Substitutions in a minibinder against a helix-turn-helix DNA binding domain protein

The target is a helix-turn-helix DNA binding domain protein, possibly just one domain of it: MVMNMVGIKSEPGPTAVAVAAAVKWHRERIGWGYARLSRELTKVGRDIPPLGLGRIESGTRRVDVDDLTALAFVFEVSPISLLMPQVSDGREPAALTGPPPLPGEHVWLWLNGSYPLTGSVLSFYNHALPPWERDSLEETLGAVRKKEALP

The starting design is a 65-residue minibinder: HHLSKKERKEATLRRLRELYRDLMSQLKQAKAAFKAQGTVENNLEVIRTQRAAAVVAEEIKIAKQ

Modelled complex:
């Protein structure tokens, strides 16, 4: 373990910090220890041992994307609930890896697919939504535009 | 017809505002339906209508520039 300081490559970004805090908060909210959470995760096919859960909450083990969805499912929240930084007021800046700090209410809308942080609203929906939701948007807009384009 | 830049802009805005009014009427109806019966389908209609309205609202903002 006495290698060069590769820890600089493993420094967690603000998203990782937010998720670690959210995992701890939800586990404590439900009243579970690590052993119970580990057993519940195993039931849904994502085996994380109790020591690994402790390291996740302390930030020495990262939450990968498969961990994230399993945790959200077991906690009965959404994955974006775990990604959202803990702010008490929607006007407070929320920090995630990538964008600059932005009001929490804007970050929430972005995370849940409701509105872009930057760029065109139409472009965002055309690329961020699954195919059937994109089809529905086009159909709704087309129907309204056709009604207004009477000869 | 040789519409001025200002006249074309106002015609575009009138059309977009009519679209927006129609979508806001649809949204009101969708919200009422969801409140009356809290199904996934009624919730999706609210969400989908909101998205369409947001698109047109942005188009209005751009057209005003």
């Amino acid at each position: 373990m006495v290698m060069n300081m590769v820890g600089i490559k493993s420094e967690p970004g603000p998203t990782a910090v937010a998720v670690a805090a959210a995992v701890k908060w939800h586990r404590e909210r439900i009243g579970w220890g690590y052993a119970r959470l580990s057993r519940e995760l195993t039931k849904v096919g994502r085996d994380i041992p109790p020591l690994g859960l402790g390291r996740i909450e302390s930030g020495t083990r990262r939450v990968d994307v498969d961990d994230l969805t399993a945790l959200a499912f077991v906690f009965e929240v959404s994955p974006i609930s775990l990604l959202m930084p803990q702010v008490s007021d929607g006007r407070e800046p929320a920090a995630l890896t990538g964008p600059p700090p932005l009001p929490g209410e804007h970050v929430w809308l972005w995370l849940n697919g409701s509105y872009p942080l930057t760029g065109s609203v139409l472009s965002f929906y055309n690329h961020a939504l699954p195919p059937w939701e994109r089809d529905s948007l086009e159909e709704t807009l087309g129907a309204v535009r056709k009604k207004e384009a009477l000869p | 017809h040789h519409l001025s830049k200002k006249e074309r802009k106002e015609a575009t805005l009138r059309r977009l505002r009519e679209l927006y009014r129609d979508l806001m009427s649809q949204l009101k109806q969708a919200k009422a339906a969801f409140k009356a019966q809290g199904t996934v389908e009624n919730n999706l209609e609210v969400i989908r209508t909101q998205r369409a309205a947001a698109v047109v609202a942005e188009e209005i903002k751009i057209a005003k520039q």

The site runs from a target loop around S120, over the helical residues V121, L122 and Y125, and along a helical stretch from W132 to E148. Binder helix 1 lies against target V144, R145 and E148. Helix 2 sets A52 and V55 against a largely hydrophobic patch around target L141, flanked by salt bridges from R48 and R51 to target E133 and from E59 to target R145.

None of these binders has been made or tested, so all structures and binding effects are predictions. Each mutant is compared with the parent, meaning the best design so far. Residues numbered above 100 always belong to the target.

With L19->I in place, the target is predicted to be engaged better than by the starting design. Both side chains sit on helix 1 against target V144, R145 and E148, so their own contacts don't explain the gain. Nearby, binder D22 picks up a salt bridge to target K147, which may contribute. This mutant becomes the parent.

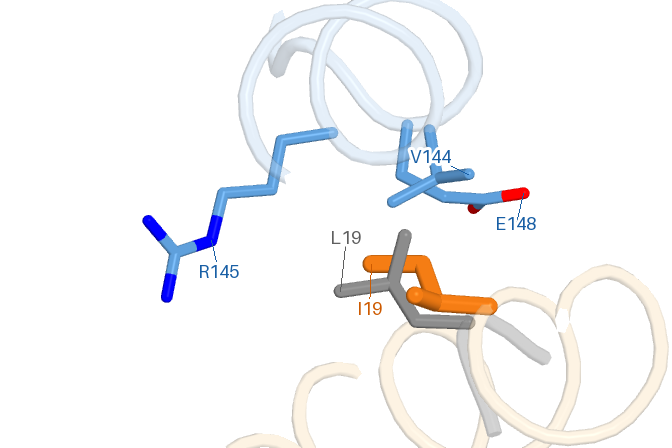
L19->I, with the old side chain in gray, the new one in orange, and target V144, R145 and E148 in blue. Each close-up shows one of several predicted models, with close polar atoms joined by dashes; only those that persist from model to model count as bonds in the text.

With I19->Q applied, binding is expected to be maintained. Glutamine still rests on target V144 and R145 but loses E148. A polar side chain can apparently stand in for isoleucine here, perhaps by packing through its methylene groups. The parent keeps I19.

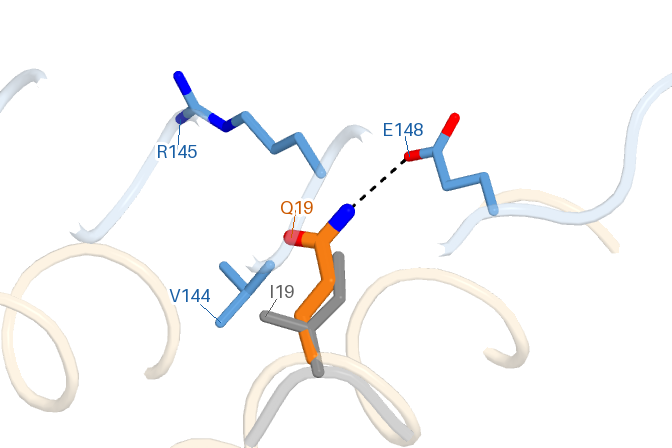
I19->Q beside target V144, R145 and E148.

R15->E seems not to matter for predicted binding. This helix 1 arginine only grazes target E148, and the glutamate finds no lasting partner. Tolerance of a full charge reversal suggests a position at the fringe of the interface, and R15 stays.

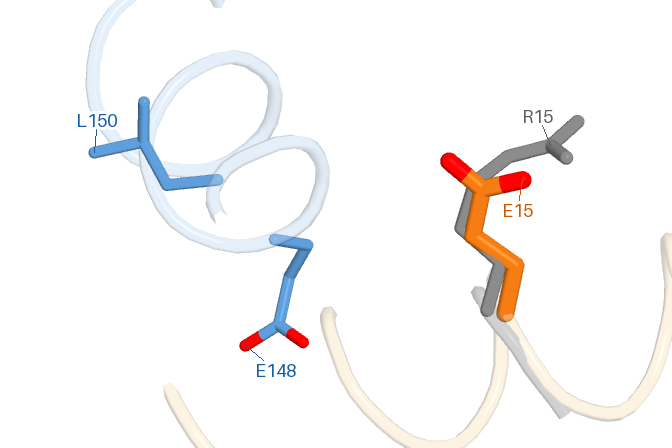
R15->E shown with target E148 and L150.

For the R15->V mutant, the computed result is parity with the parent. The short, hydrophobic valine makes no consistent contact with the target, so arginine's glancing touch on E148 is probably worth little. The substitution is not kept.

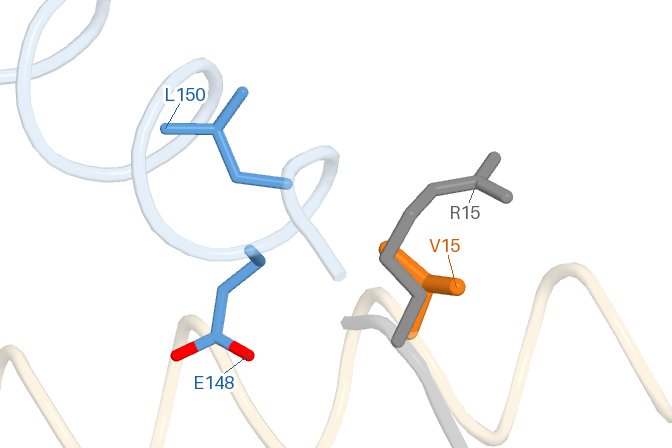
R15->V shown with target E148 and L150.

E18->Q comes out as a neutral change in the predictions. Binder E18, on helix 1, lies against target E148, putting two negative charges close together. Glutamine keeps the packing and removes the like charge, which sounds helpful but is evidently not enough. The parent is unchanged.

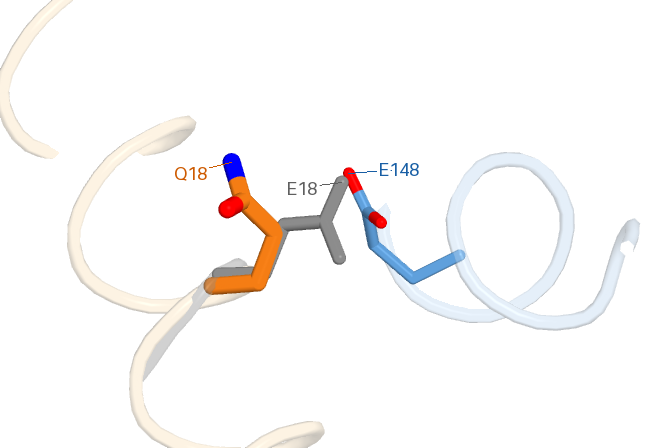
E18->Q next to target E148.

Modelling E18->D suggests unchanged binding. Aspartate is one methylene shorter than glutamate, yet it still touches target E148 and still brings a negative charge close to it. Shortening alone appears to achieve nothing, and the mutant is set aside.

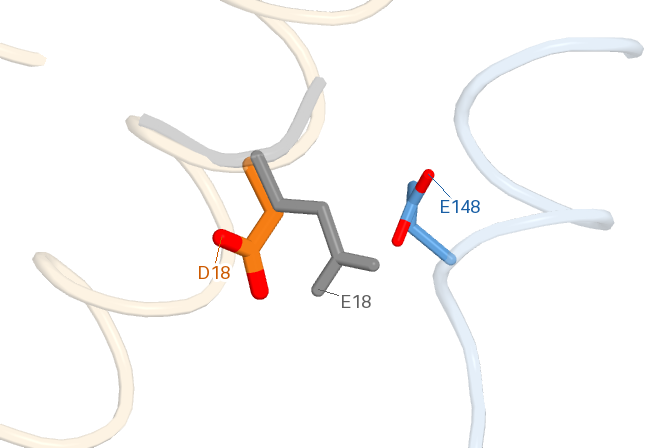
E18->D next to target E148.

With V56->R in place, the target is predicted to be engaged far worse than by the parent. Valine, on helix 2, only brushes target L141. The mutant has no reliable bound structure, so there are no new contacts to read. One possibility is that a long, charged side chain cannot fit beside this hydrophobic surface without disturbing the docking. V56 stays.

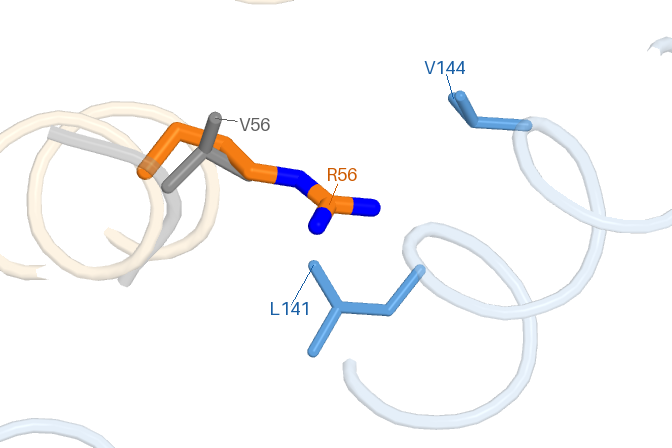
V56->R shown with target L141 and V144.

With E18->N applied, binding is expected to be enhanced. Asparagine keeps the packing on target E148 and replaces the like-charge pairing with a hydrogen bond. Since neither glutamine nor aspartate helps, the likely requirement is a neutral donor at just this reach. N18 joins I19 in the parent.

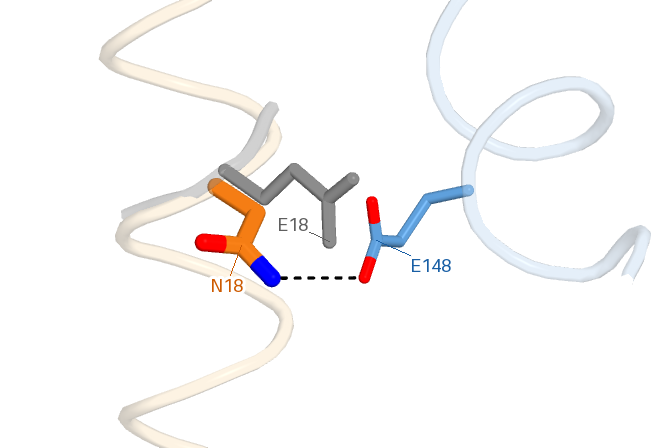
E18->N next to target E148.

E58->T seems to hurt predicted binding. The helix 2 glutamate lies against target S120 and V121 and hydrogen bonds to the V121 backbone. Threonine makes only faint contact with Y115 and V121, and is probably too short to reach that backbone with its hydroxyl. The parent keeps E58.

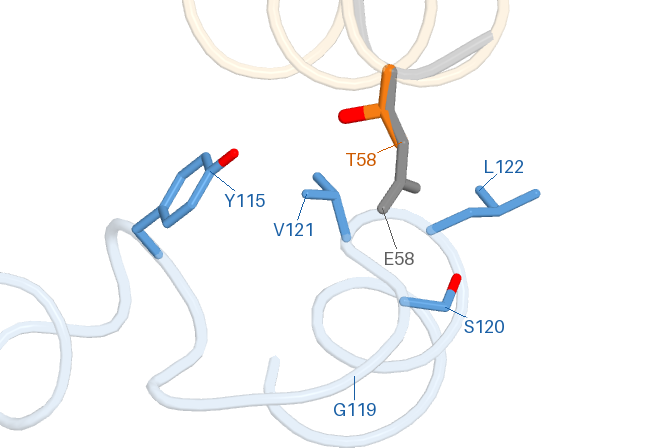
E58->T shown with target Y115, S120 and V121.

For the R48->K mutant, the computed result is a loss relative to the parent. Arginine, on helix 2, forms a salt bridge with target E133 and rests on S136. Lysine keeps the charge but loses the bridge, merely skimming S136, L137 and T140. This suggests that the reach and shape of the guanidinium group matter, and R48 stays.

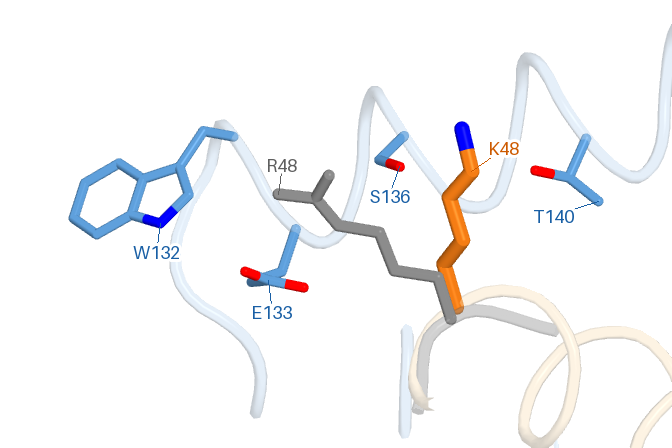
R48->K shown with target W132, E133, S136 and T140.

D22->E amounts to a neutral change in predicted binding. Either acid on helix 1 forms the salt bridge with target K147, whose flexible side chain can presumably absorb the difference in length. The parent keeps D22.

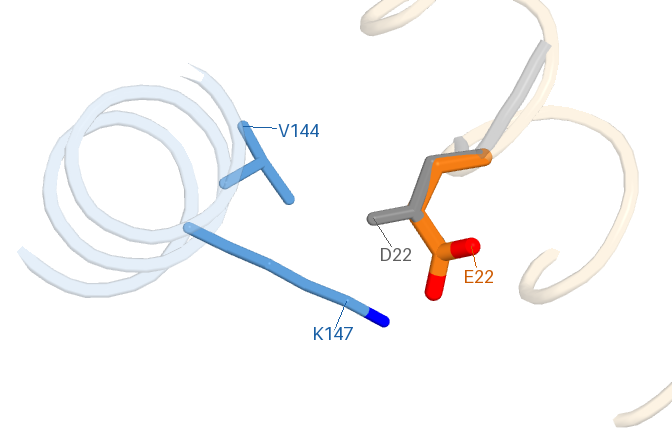
D22->E beside target V144 and K147.

Modelling A54->N suggests better binding. Alanine, on helix 2, scarcely reaches target Y115, V121 and Y125. Asparagine extends far enough to lie against Y115 and hydrogen bond to Y125. Tyrosines offer both a ring to pack on and a hydroxyl to bond with, which may be why a small amide suits this spot. N54 is carried forward with N18 and I19.

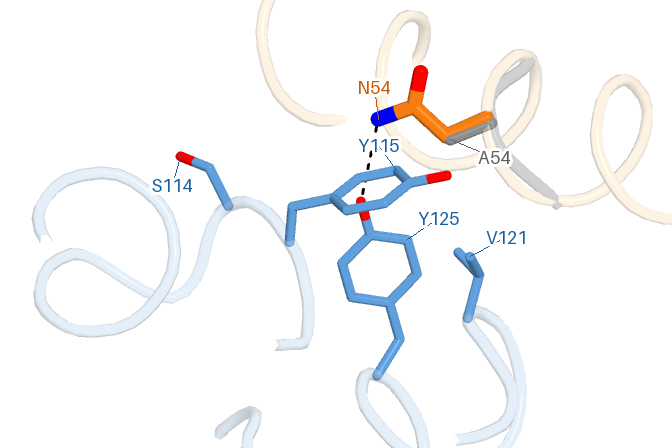
A54->N among target S114, Y115, V121 and Y125.

With R15->Y in place, the target is predicted to be engaged about as well as by the parent. In the current parent R15 does rest against target E148, and tyrosine does the same. The ring finds no additional partner, and R15 is retained.

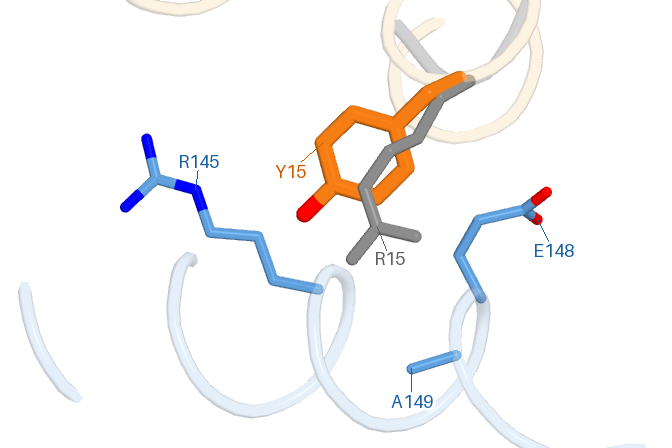
R15->Y beside target R145, E148 and A149.

With R48->W applied, binding is expected to be reduced. Tryptophan preserves the contact with target S136 and hydrogen bonds to E133, but the salt bridge is gone. A neutral indole is probably a poorer partner for that carboxylate than a charged guanidinium, and the mutant is dropped.

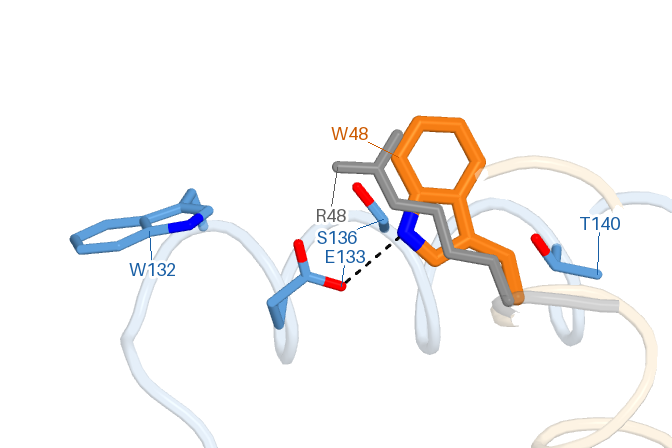
R48->W shown with target W132, E133, S136 and T140.

R48->Q seems to hurt binding in the predictions. Glutamine hydrogen bonds to target E133, including its backbone, and both bonds to and rests on S136. Elsewhere, binder R15 gains a hydrogen bond to the backbone of target E148. These additions apparently fail to make up for the salt bridge, which lysine and tryptophan also lack. R48 stays.

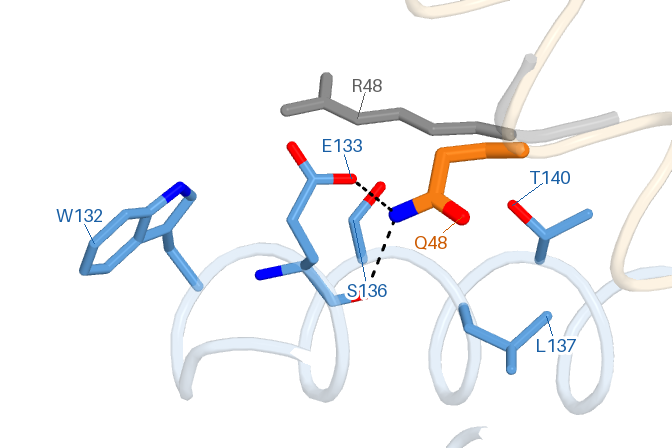
R48->Q shown with target E133, S136, L137 and T140.

For the E58->L mutant, the computed result is a loss relative to the parent. Leucine still lies against target S120 and V121, but its side chain cannot hydrogen bond to the V121 backbone. Taken with the threonine result, this points to the polar contact as the valuable part of E58, which is retained.

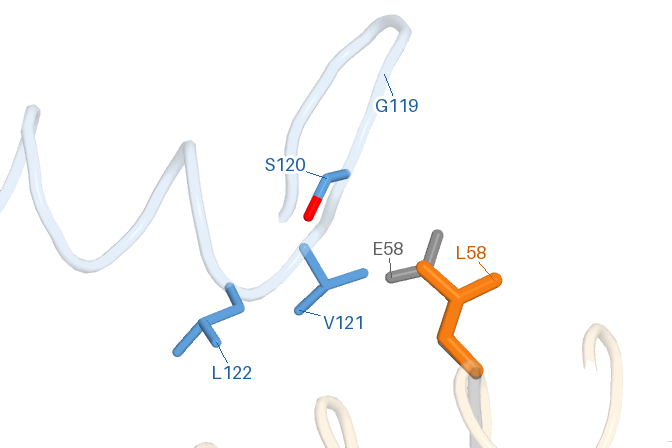
E58->L beside target G119, S120, V121 and L122.

R15->K is predicted to be a neutral change. Lysine keeps the contact with target E148 and adds a hydrogen bond to the A149 backbone, while binder L16 settles against target L150. These contacts lie at the very end of the target chain, where mobility may limit their value. The parent is unchanged.

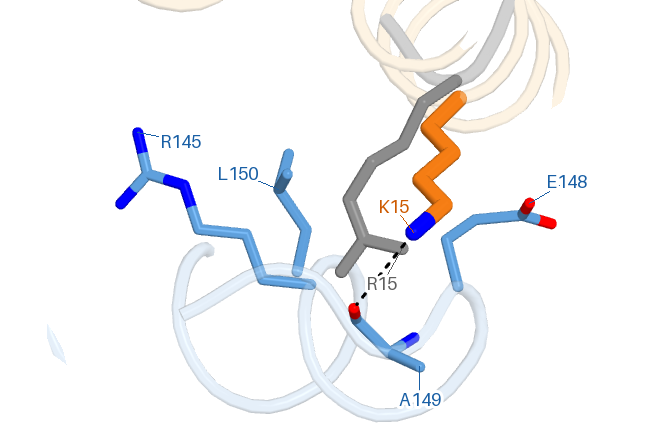
R15->K beside target R145, E148, A149 and L150.

Modelling I19->L suggests poorer binding. Leucine touches the same target residues as isoleucine, V144, R145 and E148, so the contacts offer no explanation. The reversion does show that the preference for isoleucine over leucine holds with N18 and N54 present, and I19 stays.

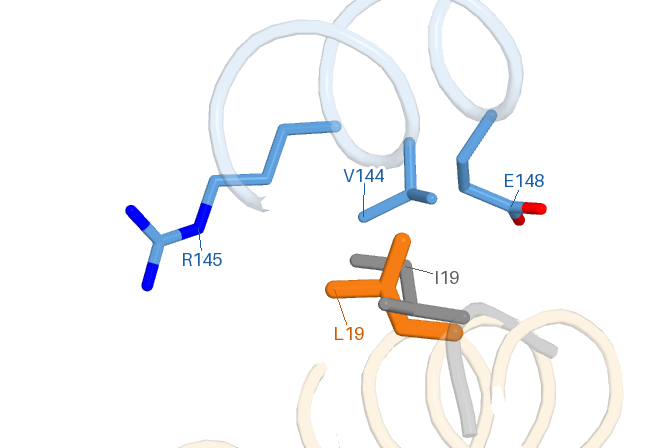
I19->L beside target V144, R145 and E148.

The best design overall carries E18->N, L19->I and A54->N, and is predicted to bind far better than the start, with a confidently modelled interface: HHLSKKERKEATLRRLRNIYRDLMSQLKQAKAAFKAQGTVENNLEVIRTQRAANVVAEEIKIAKQ

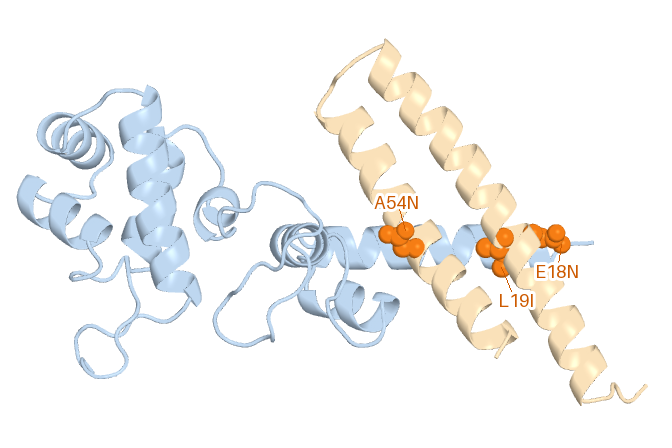
The final complex, with the target in pale blue, the binder in pale orange, and the side chains that differ from the start as orange spheres.

On helix 2, the predictions favor compact hydrophobic residues surrounded by well-matched polar ones. Position 48 prefers arginine for its salt bridge to target E133, position 58 glutamate for the V121 backbone, and position 54 asparagine over alanine for Y115 and Y125. Binder A52 covers target T140 and L141, V55 covers L122, Y125 and L141, and R51 and E59 pair with E133 and R145, though no mutant tests those binder positions.

On helix 1, they favor asparagine at 18 to hydrogen bond with target E148, and isoleucine at 19 against V144 and R145, with glutamine about as good there. Either acid at 22 pairs with target K147, the unvaried L23 rests on V144, and position 15 accepts everything tried. The things to avoid, going by the predictions, are leucine at 19, giving up the salt bridge at 48 or the backbone hydrogen bond at 58, and above all arginine in place of the small hydrophobic residue at 56.